# Interface edits in an antibody Fv against a DUF4440 domain-containing protein

The starting design is an antibody Fv modelled against a DUF4440 domain-containing protein from Bacteroidota. Its light chain lies across a target helix and the neighbouring strand, while its heavy chain mainly meets strand residues. Every structure and outcome described here is predicted, and none rests on a binding measurement.

Target sequence: MKKLYNTLLFFCFSLGIITAQEKLSDINKSEILEVFNQQELAWNRGDIPAFMEGYWKSEDLAFSGSSGAVFGWEATKERYLKSYPDTTAMGKLTFEVIKLQQVKDGVAQMIGSFYLKRTIGDLSGYFTLVWRKFDGQWVIISDHTSSAN

Starting design: VH: DVQLQESGPSLVKPSQTLSLTCSVTGDSITTGNWSWIRKFPGNRLEYMGYVDSSGSTYYNPSLKSRISITRDTSKNQYYLDLNSVTTEDTATYYCANLVRAYWGQGTLVTVSA VL: DIVLTQSPATLSVTPGNSVSLSCRASQSVDFQLHWYQQKSHESPRLLIKFIMFLLSGIPSRFSGSGSGTDFTLSINSVETEDFGMYFCQQRYSLPYTFGGGTKLEIK

Structure prediction before any mutation:
Amino acid sequence: MKKLYNTLLFFCFSLGIITAQEKLSDINKSEILEVFNQQELAWNRGDIPAFMEGYWKSEDLAFSGSSGAVFGWEATKERYLKSYPDTTAMGKLTFEVIKLQQVKDGVAQMIGSFYLKRTIGDLSGYFTLVWRKFDGQWVIISDHTSSAN
Amino acid sequence: DVQLQESGPSLVKPSQTLSLTCSVTGDSITTGNWSWIRKFPGNRLEYMGYVDSSGSTYYNPSLKSRISITRDTSKNQYYLDLNSVTTEDTATYYCANLVRAYWGQGTLVTVSA
Amino acid sequence: DIVLTQSPATLSVTPGNSVSLSCRASQSVDFQLHWYQQKSHESPRLLIKFIMFLLSGIPSRFSGSGSGTDFTLSINSVETEDFGMYFCQQRYSLPYTFGGGTKLEIK
């Protein structure tokens, strides 16, 4: 009885640690959501450079959509500047966050949607984002976005 | 600018069907979820249901046998039908897109003999 | 259904003072907690989504915080235009539900 109880107690502590690592903590969710909120606000003031601060500043950043894949932070920034040259093209952005979950410690997946209200024609679609924490800062390392047209 | 406008009768008799129209301008109902919400006397809000981009619906189980939400994409309108109403269905009815933060002005429907 | 309990039911405040409004969920709603303002004879206005996303055009004196089951809407230096009803809403589980509201009124 005592030996079995002690072994079970140790096993419960180990399972607790594994469970905590499998779920995205409220602190990490809040940090990711704050970065994403700042991106939405930056877009809505016409500030693509500030919007880009949510992305991983690396040549390994991946961005893909219906037009193909782009790699690197600078290349992604240039794609945004070319596609959205002014506030008319940028419109008013609304993000929806549908799911936010841990993939592993320091890595999270977000599923969501975007809506751009524009006088030149609205855009909408869904995205999958992979977030990674580097030196205490959450950034997007992979962005796949599909357009509904 | 996007506008949602509820229309329909302001007075409905018990046992009848309450029918409302939401007319949407400035946005297309072919994307997103389009909802009905009601506010009872005493400020209680109740989520009634939605129609989604595919035309599929969700209904609050509290209303499931009485509620129908439909749409006409050619008119950019969606509809609420609430069957077999009682005085407990007296409320201000709103159409809304919750994600995009669109709300109609609301229409008061009184159920009274 | 997930029950949202707002407190206090009425909050009287002198303009210029700061206030906090509470919303407590009967079970976790994760990050799917949203705040609305509704003035007399108006429709609800979304102020904050996902606990703390301040909508474009909403004054920065509004902020949201909390997690899981306990959430707070804070208003720094209340202005006369802020008086009215405040509702929390969860979108974690269908049916979506609203709190009973907090009336913010002039003291």
């Amino acid at each position: 009885m005592k030996k079995l109880y002690n072994t079970l107690l140790f096993f419960c502590f180990s399972l607790g640690i594994i469970t905590a690592q499998e779920k995205l903590s409220d602190i990490n969710k809040s940090e990711i959501l704050e970065v994403f909120n700042q991106q939405e606000l930056a877009w809505n003031r016409g500030d693509i450079p500030a919007f880009m601060e949510g992305y991983w500043k690396s040549e390994d950043l991946a961005f893909s959509g219906s037009s193909g894949a782009v790699f690197g932070w600078e290349a992604t920034k240039e794609r945004y500047l070319k596609s959205y040259p002014d506030t008319t093209a940028m419109g008013k952005l609304t993000f929806e966050v549908i799911k936010l979950q841990q993939v592993k410690d320091g890595v999270a997946q977000m599923i969501g949607s975007f809506y751009l209200k524009r006088t030149i024609g609205d855009l909408s679609g869904y995205f999958t984002l992979v977030w990674r924490k580097f030196d205490g800062q959450w950034v997007i390392i992979s962005d796949h976005t599909s357009s509904a047209n | 600018d996007v506008q949602l406008q509820e229309s329909g009768p302001s007075l409905v008799k018990p046992s009848q069907t309450l029918s409302l129209t939401c007319s949407v301008t400035g946005d297309s109902i072919t994307t997103g979820n389009w909802s009905w919400i009601r506010k009872f006397p005493g400020n209680r809000l109740e989520y009634m249901g939605y129609v989604d981009s595919s035309g599929s619906t969700y209904y609050n189980p509290s209303l499931k046998s009485r509620i129908s939400i439909t749409r006409d994409t050619s008119k950019n309108q969606y509809y609420l039908d609430l069957n077999s109403v009682t005085t407990e269905d007296t409320a201000t009815y709103y159409c809304a897109n919750l994600v995009r933060a669109y709300w109609g002005q609301g229409t008061l429907v009184t159920v009274s003999a | 259904d997930i029950v949202l309990t707002q407190s206090p039911a009425t909050l009287s405040v002198t303009p210029g003072n700061s206030v906090s409004l509470s919303c407590r969920a009967s079970q976790s709603v994760d990050f799917q907690l949203h705040w609305y303002q509704q003035k007399s004879h108006e429709s609800p206005r979304l102020l904050i989504k996902f606990i703390m996303f301040l909508l474009s055009g909403i004054p920065s004196r509004f902020s949201g915080s909390g997690s899981g089951t306990d959430f707070t809407l804070s208003i720094n230096s209340v202005e006369t235009e802020d008086f009215g009803m405040y509702f929390c809403q969860q979108r974690y589980s269908l049916p979506y539900t609203f709190g009973g509201g907090t009336k913010l009124e002039i003291k």

Residues are numbered sequentially along each chain, not by an antibody scheme. Each round makes an edit to the running best and is compared with it.

Round 1. Light-chain M52I, in CDR-L2, is superior by the score and becomes the running best. Like the methionine before it, Ile52 rests against Leu33 and Glu34 of the target helix. These unchanged contacts do not explain the gain, though a branched, less flexible side chain may settle there more readily.

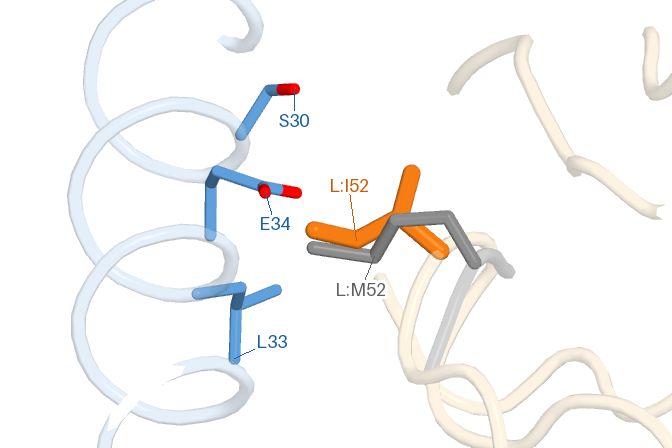
Light-chain M52I beside target Ser30, Leu33 and Glu34, with the old side chain gray, the new one orange and target residues blue. The close-ups each come from a single predicted structure, whose polar contacts are dashed; some don't hold up in repeat predictions, and the text doesn't count them.

Round 2. Light-chain I52L is about level by the score, so Ile52 stays. Leucine keeps the contacts with target Leu33 and Glu34 and also reaches Ser30, to no evident benefit. The site appears to accept either of these branched aliphatic residues.

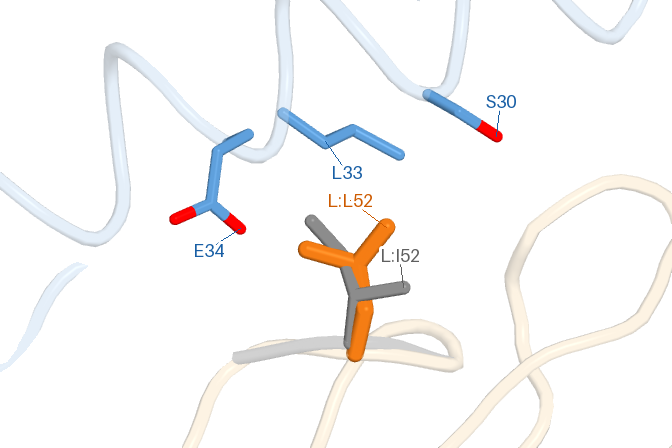
Light-chain I52L with target Ser30, Leu33 and Glu34.

Round 3. Light-chain Q32G, in CDR-L1, gives a far poorer predicted binder and is dropped. Gln32 hydrogen-bonds to the backbone of target Val97, whereas the glycine variant cannot be placed reliably on the target. Removing the side chain probably costs an anchor to the strand and may also loosen the loop.

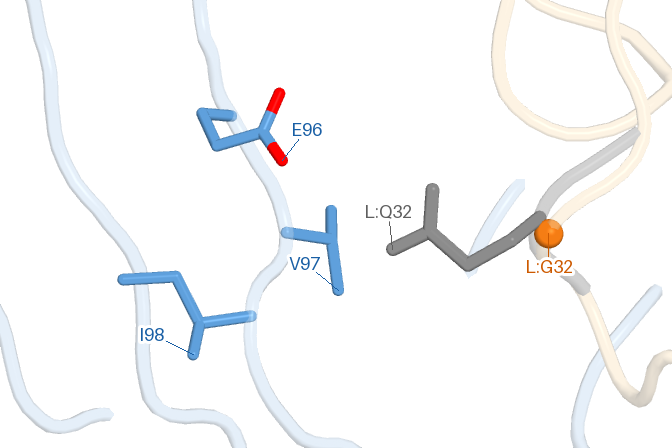
Light-chain Q32G near target Glu96, Val97 and Ile98.

Round 4. Heavy-chain D27F, in CDR-H1, is far inferior by the score and is not kept. Asp27 hydrogen-bonds to target Tyr115 and lies near the like charge of target Asp122. With phenylalanine, no dependable binding position emerges. The ring cannot form that hydrogen bond and may be too bulky for this polar site.

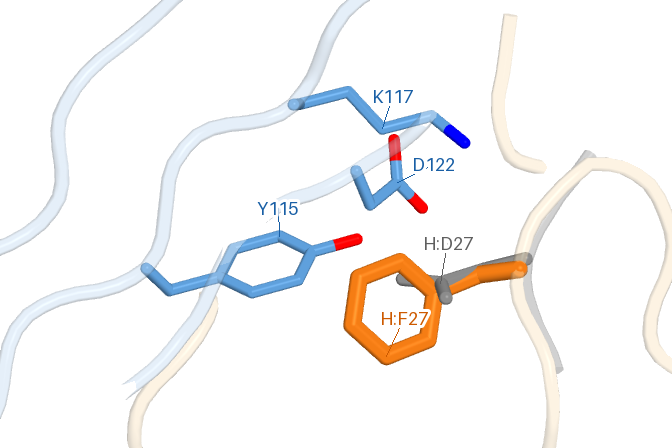
Heavy-chain D27F laid onto the earlier design's pose, with target Tyr115, Lys117 and Asp122.

Round 5. With the light-chain framework edit K49D, the modelled interface deteriorates sharply, and lysine stays. Lys49 forms a salt bridge with target Glu40 and a hydrogen bond to the backbone of target Phe95, linking helix and strand. The variant's placement is uncertain, plausibly because aspartate is too short to span them and repels Glu40.

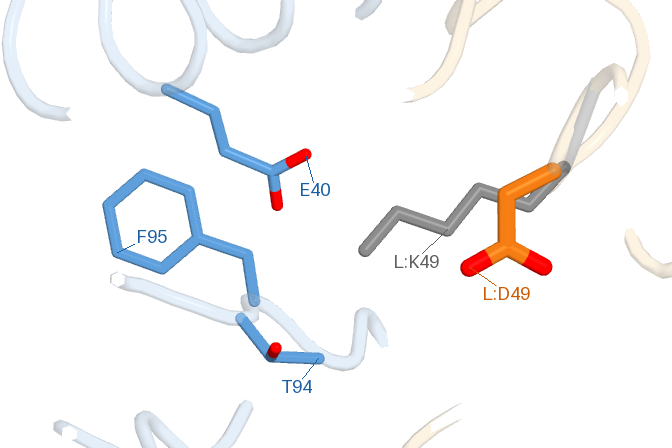
Light-chain K49D laid onto the earlier design's pose, with target Glu40, Thr94 and Phe95.

Round 6. Light-chain K49R is a poorer predicted binder and is set aside. Arginine preserves the salt bridge to target Glu40 and the bond to the Phe95 backbone, but the running best's backbone hydrogen bond from light-chain Leu54 to target Asn37 disappears. Positive charge alone seems insufficient, and the larger guanidinium group may nudge the adjacent loop.

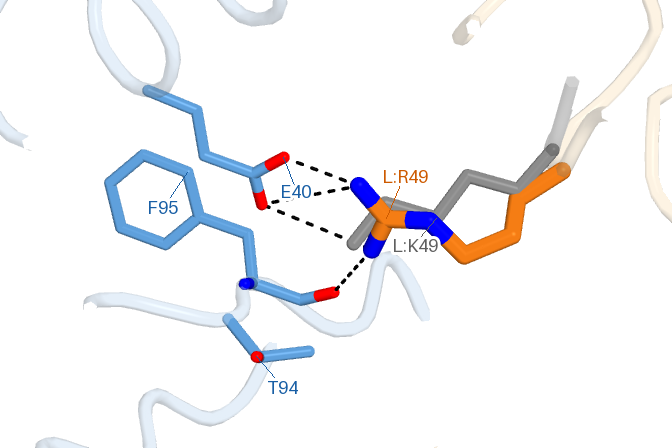
Light-chain K49R with target Glu40, Thr94 and Phe95.

Round 7. Light-chain L54Q, in CDR-L2, improves the modelled interface and is carried forward with M52I. Both residues bond to target Asn37 through their own backbone, so the contacts leave the gain unexplained. One possibility is that a polar side chain suits a position where leucine does no packing against the target.

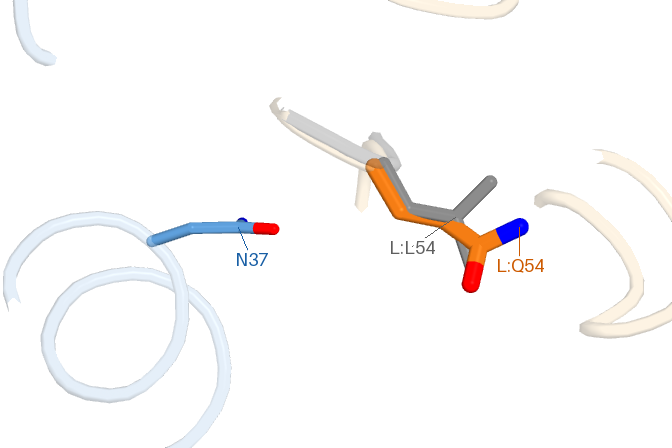
Light-chain L54Q beside target Asn37.

Round 8. Light-chain F50W, also in CDR-L2, is inferior by the score and is discarded. In the running best, Phe50 lies against target Leu33, Glu96 and Val97. Tryptophan keeps these and adds target Phe95, while light-chain Ile52 gains target Ser30. Wider contact does not help here, perhaps because the larger ring disturbs the surrounding fit.

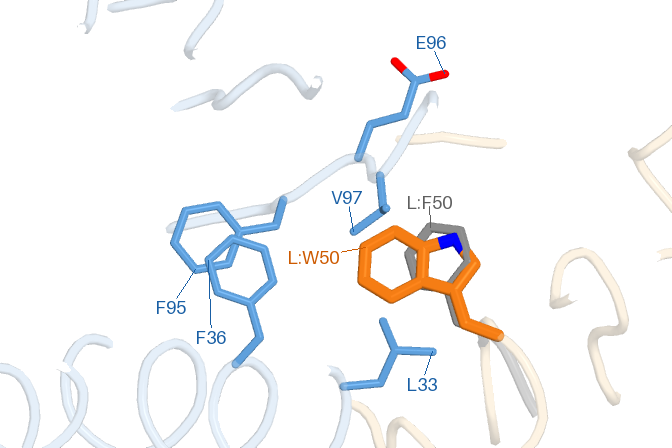
Light-chain F50W among target Leu33, Phe36, Phe95, Glu96 and Val97.

Round 9. Heavy-chain R100I, in CDR-H3, yields a much poorer predicted binder, so arginine remains. Either residue touches target Tyr115, but light-chain Phe50 loses contact with target Leu33 in the variant. That hardly accounts for so large a drop. Arginine's long, positively charged side chain may suit the tyrosine ring better than a short aliphatic one.

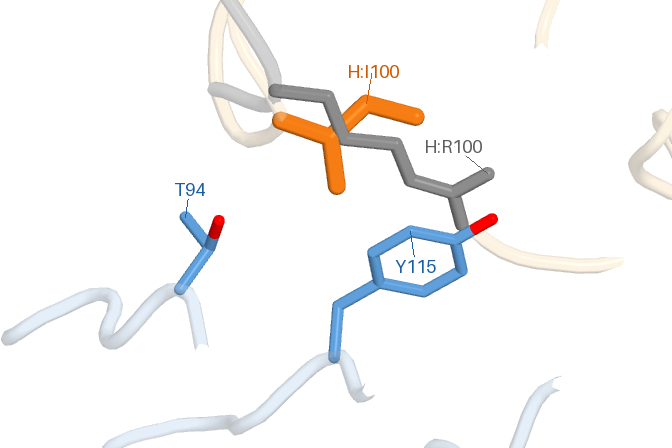
Heavy-chain R100I with target Thr94 and Tyr115.

Round 10. Light-chain F53K, in CDR-L2, is far inferior by the score and is dropped. Phe53 covers Leu33, Phe36, Asn37 and Glu40 along the target helix, while the lysine variant finds no reliable placement. Despite the acidic Glu40 nearby, a flexible cation seems a poor substitute for a broad hydrophobic ring.

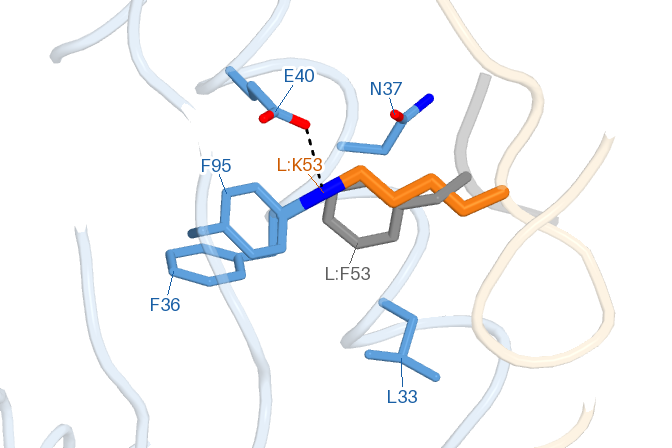
Light-chain F53K with target Leu33, Phe36, Asn37, Glu40 and Phe95.

Round 11. With light-chain F53V, the modelled interface deteriorates severely, and Phe53 is retained. Valine touches only target Asn37, giving up Leu33, Phe36 and Glu40. Other light-chain contacts shift: Phe31 trades target Leu33 for Ile98, Phe50 gains target Phe95, and Ile52 gains target Ser30. Together with round 10, this suggests that the position needs the ring's size and shape as well as its hydrophobicity.

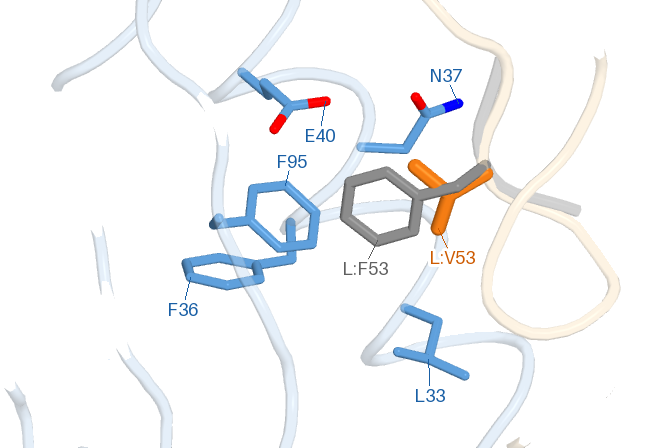
Light-chain F53V with target Leu33, Phe36, Asn37, Glu40 and Phe95.

Round 12. Heavy-chain V99L, in CDR-H3, is a poorer predicted binder and is not adopted. Valine and leucine both sit against target Glu96, so the contacts offer no explanation. The more compact valine may simply fit the space better.

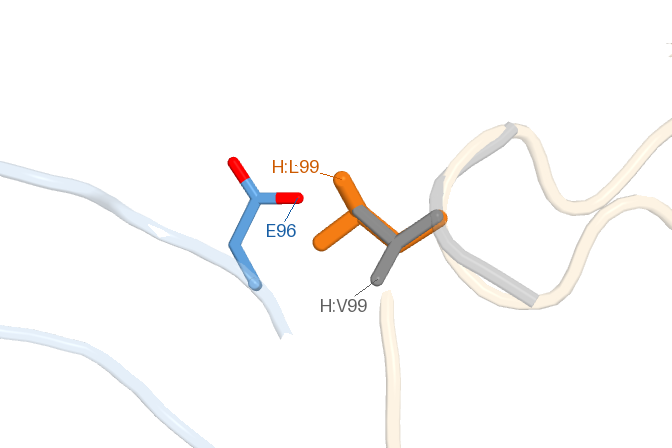
Heavy-chain V99L beside target Glu96.

Round 13. Light-chain F31N, in CDR-L1, proves far inferior by the score, leaving the running best unchanged. Phe31 nestles among target Leu33, Val97, Lys99 and Leu100, a largely hydrophobic patch where helix meets strand. The variant has no well-defined binding mode, probably because a small polar amide cannot cover that surface.

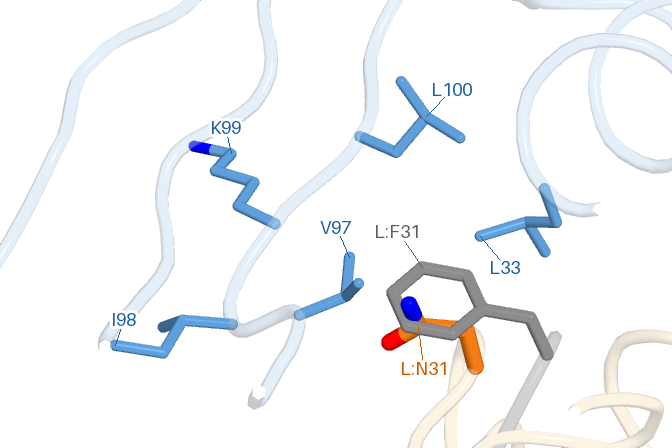
Light-chain F31N among target Leu33, Val97, Ile98, Lys99 and Leu100.

Round 14. Light-chain I52Q makes a poorer predicted binder, and isoleucine stays. Glutamine exchanges the packing against target Leu33 and Glu34 for hydrogen bonds to the side chain and backbone of target Ser30. Light-chain Phe50 and Phe53 lose target Leu33 and Glu40 respectively, although heavy-chain Asp27 gains packing against target Tyr115. The new polar bonds apparently do not repay the lost packing on the helix.

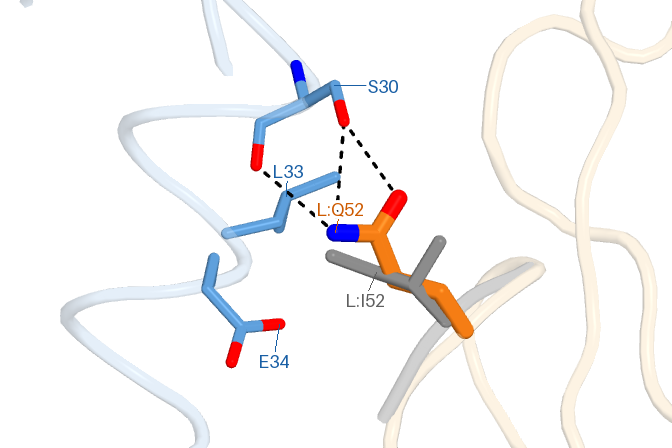
Light-chain I52Q with target Ser30, Leu33 and Glu34.

Round 15. Heavy-chain D27S is superior by the score and joins the running best. Serine keeps the hydrogen bond to target Tyr115 without placing a negative charge beside target Asp122, and heavy-chain Tyr102 now leans against Tyr115. Relief of repulsion is a likely cause. Phenylalanine also removes the charge in round 4, so staying small and able to hydrogen-bond seems to matter too.

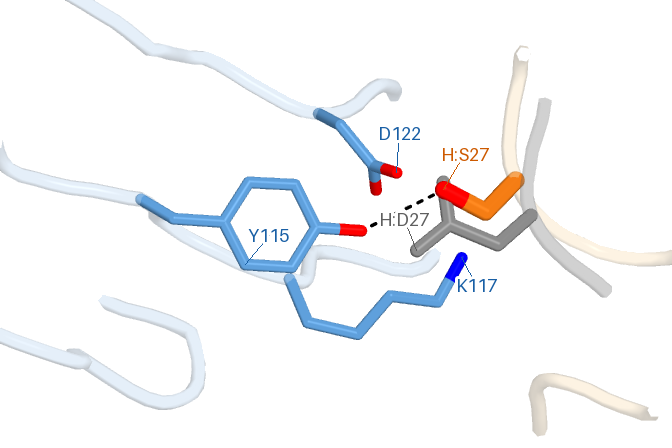
Heavy-chain D27S with target Tyr115, Lys117 and Asp122.

Round 16. Heavy-chain G26D, in CDR-H1, leaves the score essentially unchanged, and glycine is kept. Aspartate retains the backbone hydrogen bond to target Lys117 and adds a salt bridge to it. The cost of taking these charges out of water, or of losing glycine's backbone freedom, may offset the attraction.

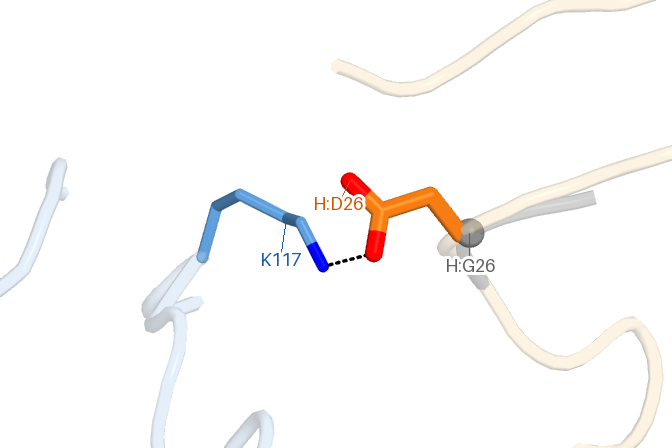
Heavy-chain G26D beside target Lys117.

Round 17. With heavy-chain Y102F, in CDR-H3, the modelled interface deteriorates, so tyrosine remains. Tyr102 rests against target Tyr115, but phenylalanine makes no consistent contact with the target, and heavy-chain Ser27 loses its hydrogen bond to Tyr115. Since the edit removes only a hydroxyl, that group probably helps organize this patch, in keeping with the hydrogen bond from Tyr102 to Tyr115 in the starting design.

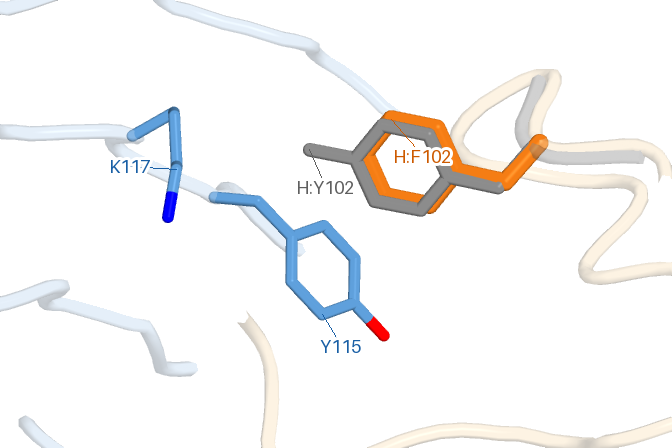
Heavy-chain Y102F with target Tyr115 and Lys117.

The best design overall combines light-chain M52I/L54Q with heavy-chain D27S. It is a far better predicted binder than the starting design, and its interface is modelled with confidence.

Final design: VH: DVQLQESGPSLVKPSQTLSLTCSVTGSSITTGNWSWIRKFPGNRLEYMGYVDSSGSTYYNPSLKSRISITRDTSKNQYYLDLNSVTTEDTATYYCANLVRAYWGQGTLVTVSA VL: DIVLTQSPATLSVTPGNSVSLSCRASQSVDFQLHWYQQKSHESPRLLIKFIIFQLSGIPSRFSGSGSGTDFTLSINSVETEDFGMYFCQQRYSLPYTFGGGTKLEIK

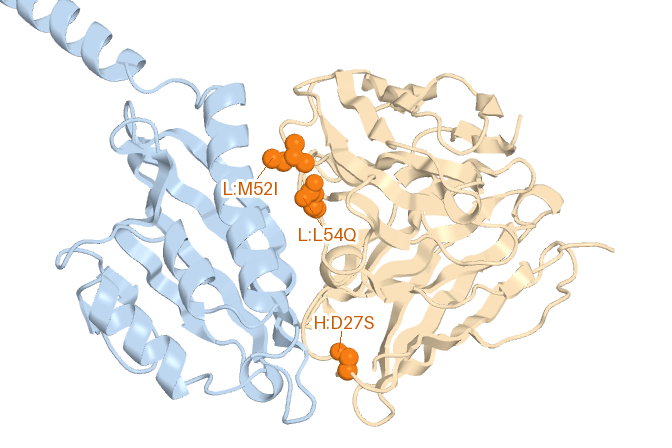
The whole final complex, with the target pale blue, the binder pale orange and the side chains changed by light-chain M52I/L54Q and heavy-chain D27S as orange spheres.

Against this target, the predictions favor hydrophobic cover for the helix and strand around target Leu33 and Val97. Phenylalanines at light-chain 31, 50 and 53 supply it, together with isoleucine or leucine at 52. Polar anchors accompany them: light-chain Gln32 to the target Val97 backbone, and light-chain Lys49 to target Glu40 and the Phe95 backbone. Glutamine is preferred to leucine at light-chain 54. Around target Tyr115, the favored heavy-chain residues are a small, neutral hydrogen-bonding serine at 27, arginine at 100 and tyrosine at 102, with compact Val99 against target Glu96.

The predictions disfavor acidic side chains facing target Glu40 or Asp122, polar or undersized residues on the hydrophobic patch, and removal of the polar groups at light-chain 32 or heavy-chain 100 and 102. They also disfavor extra bulk at light-chain 49 and 50 or heavy-chain 27 and 99. An added contact, even a salt bridge, does not by itself make a better predicted binder.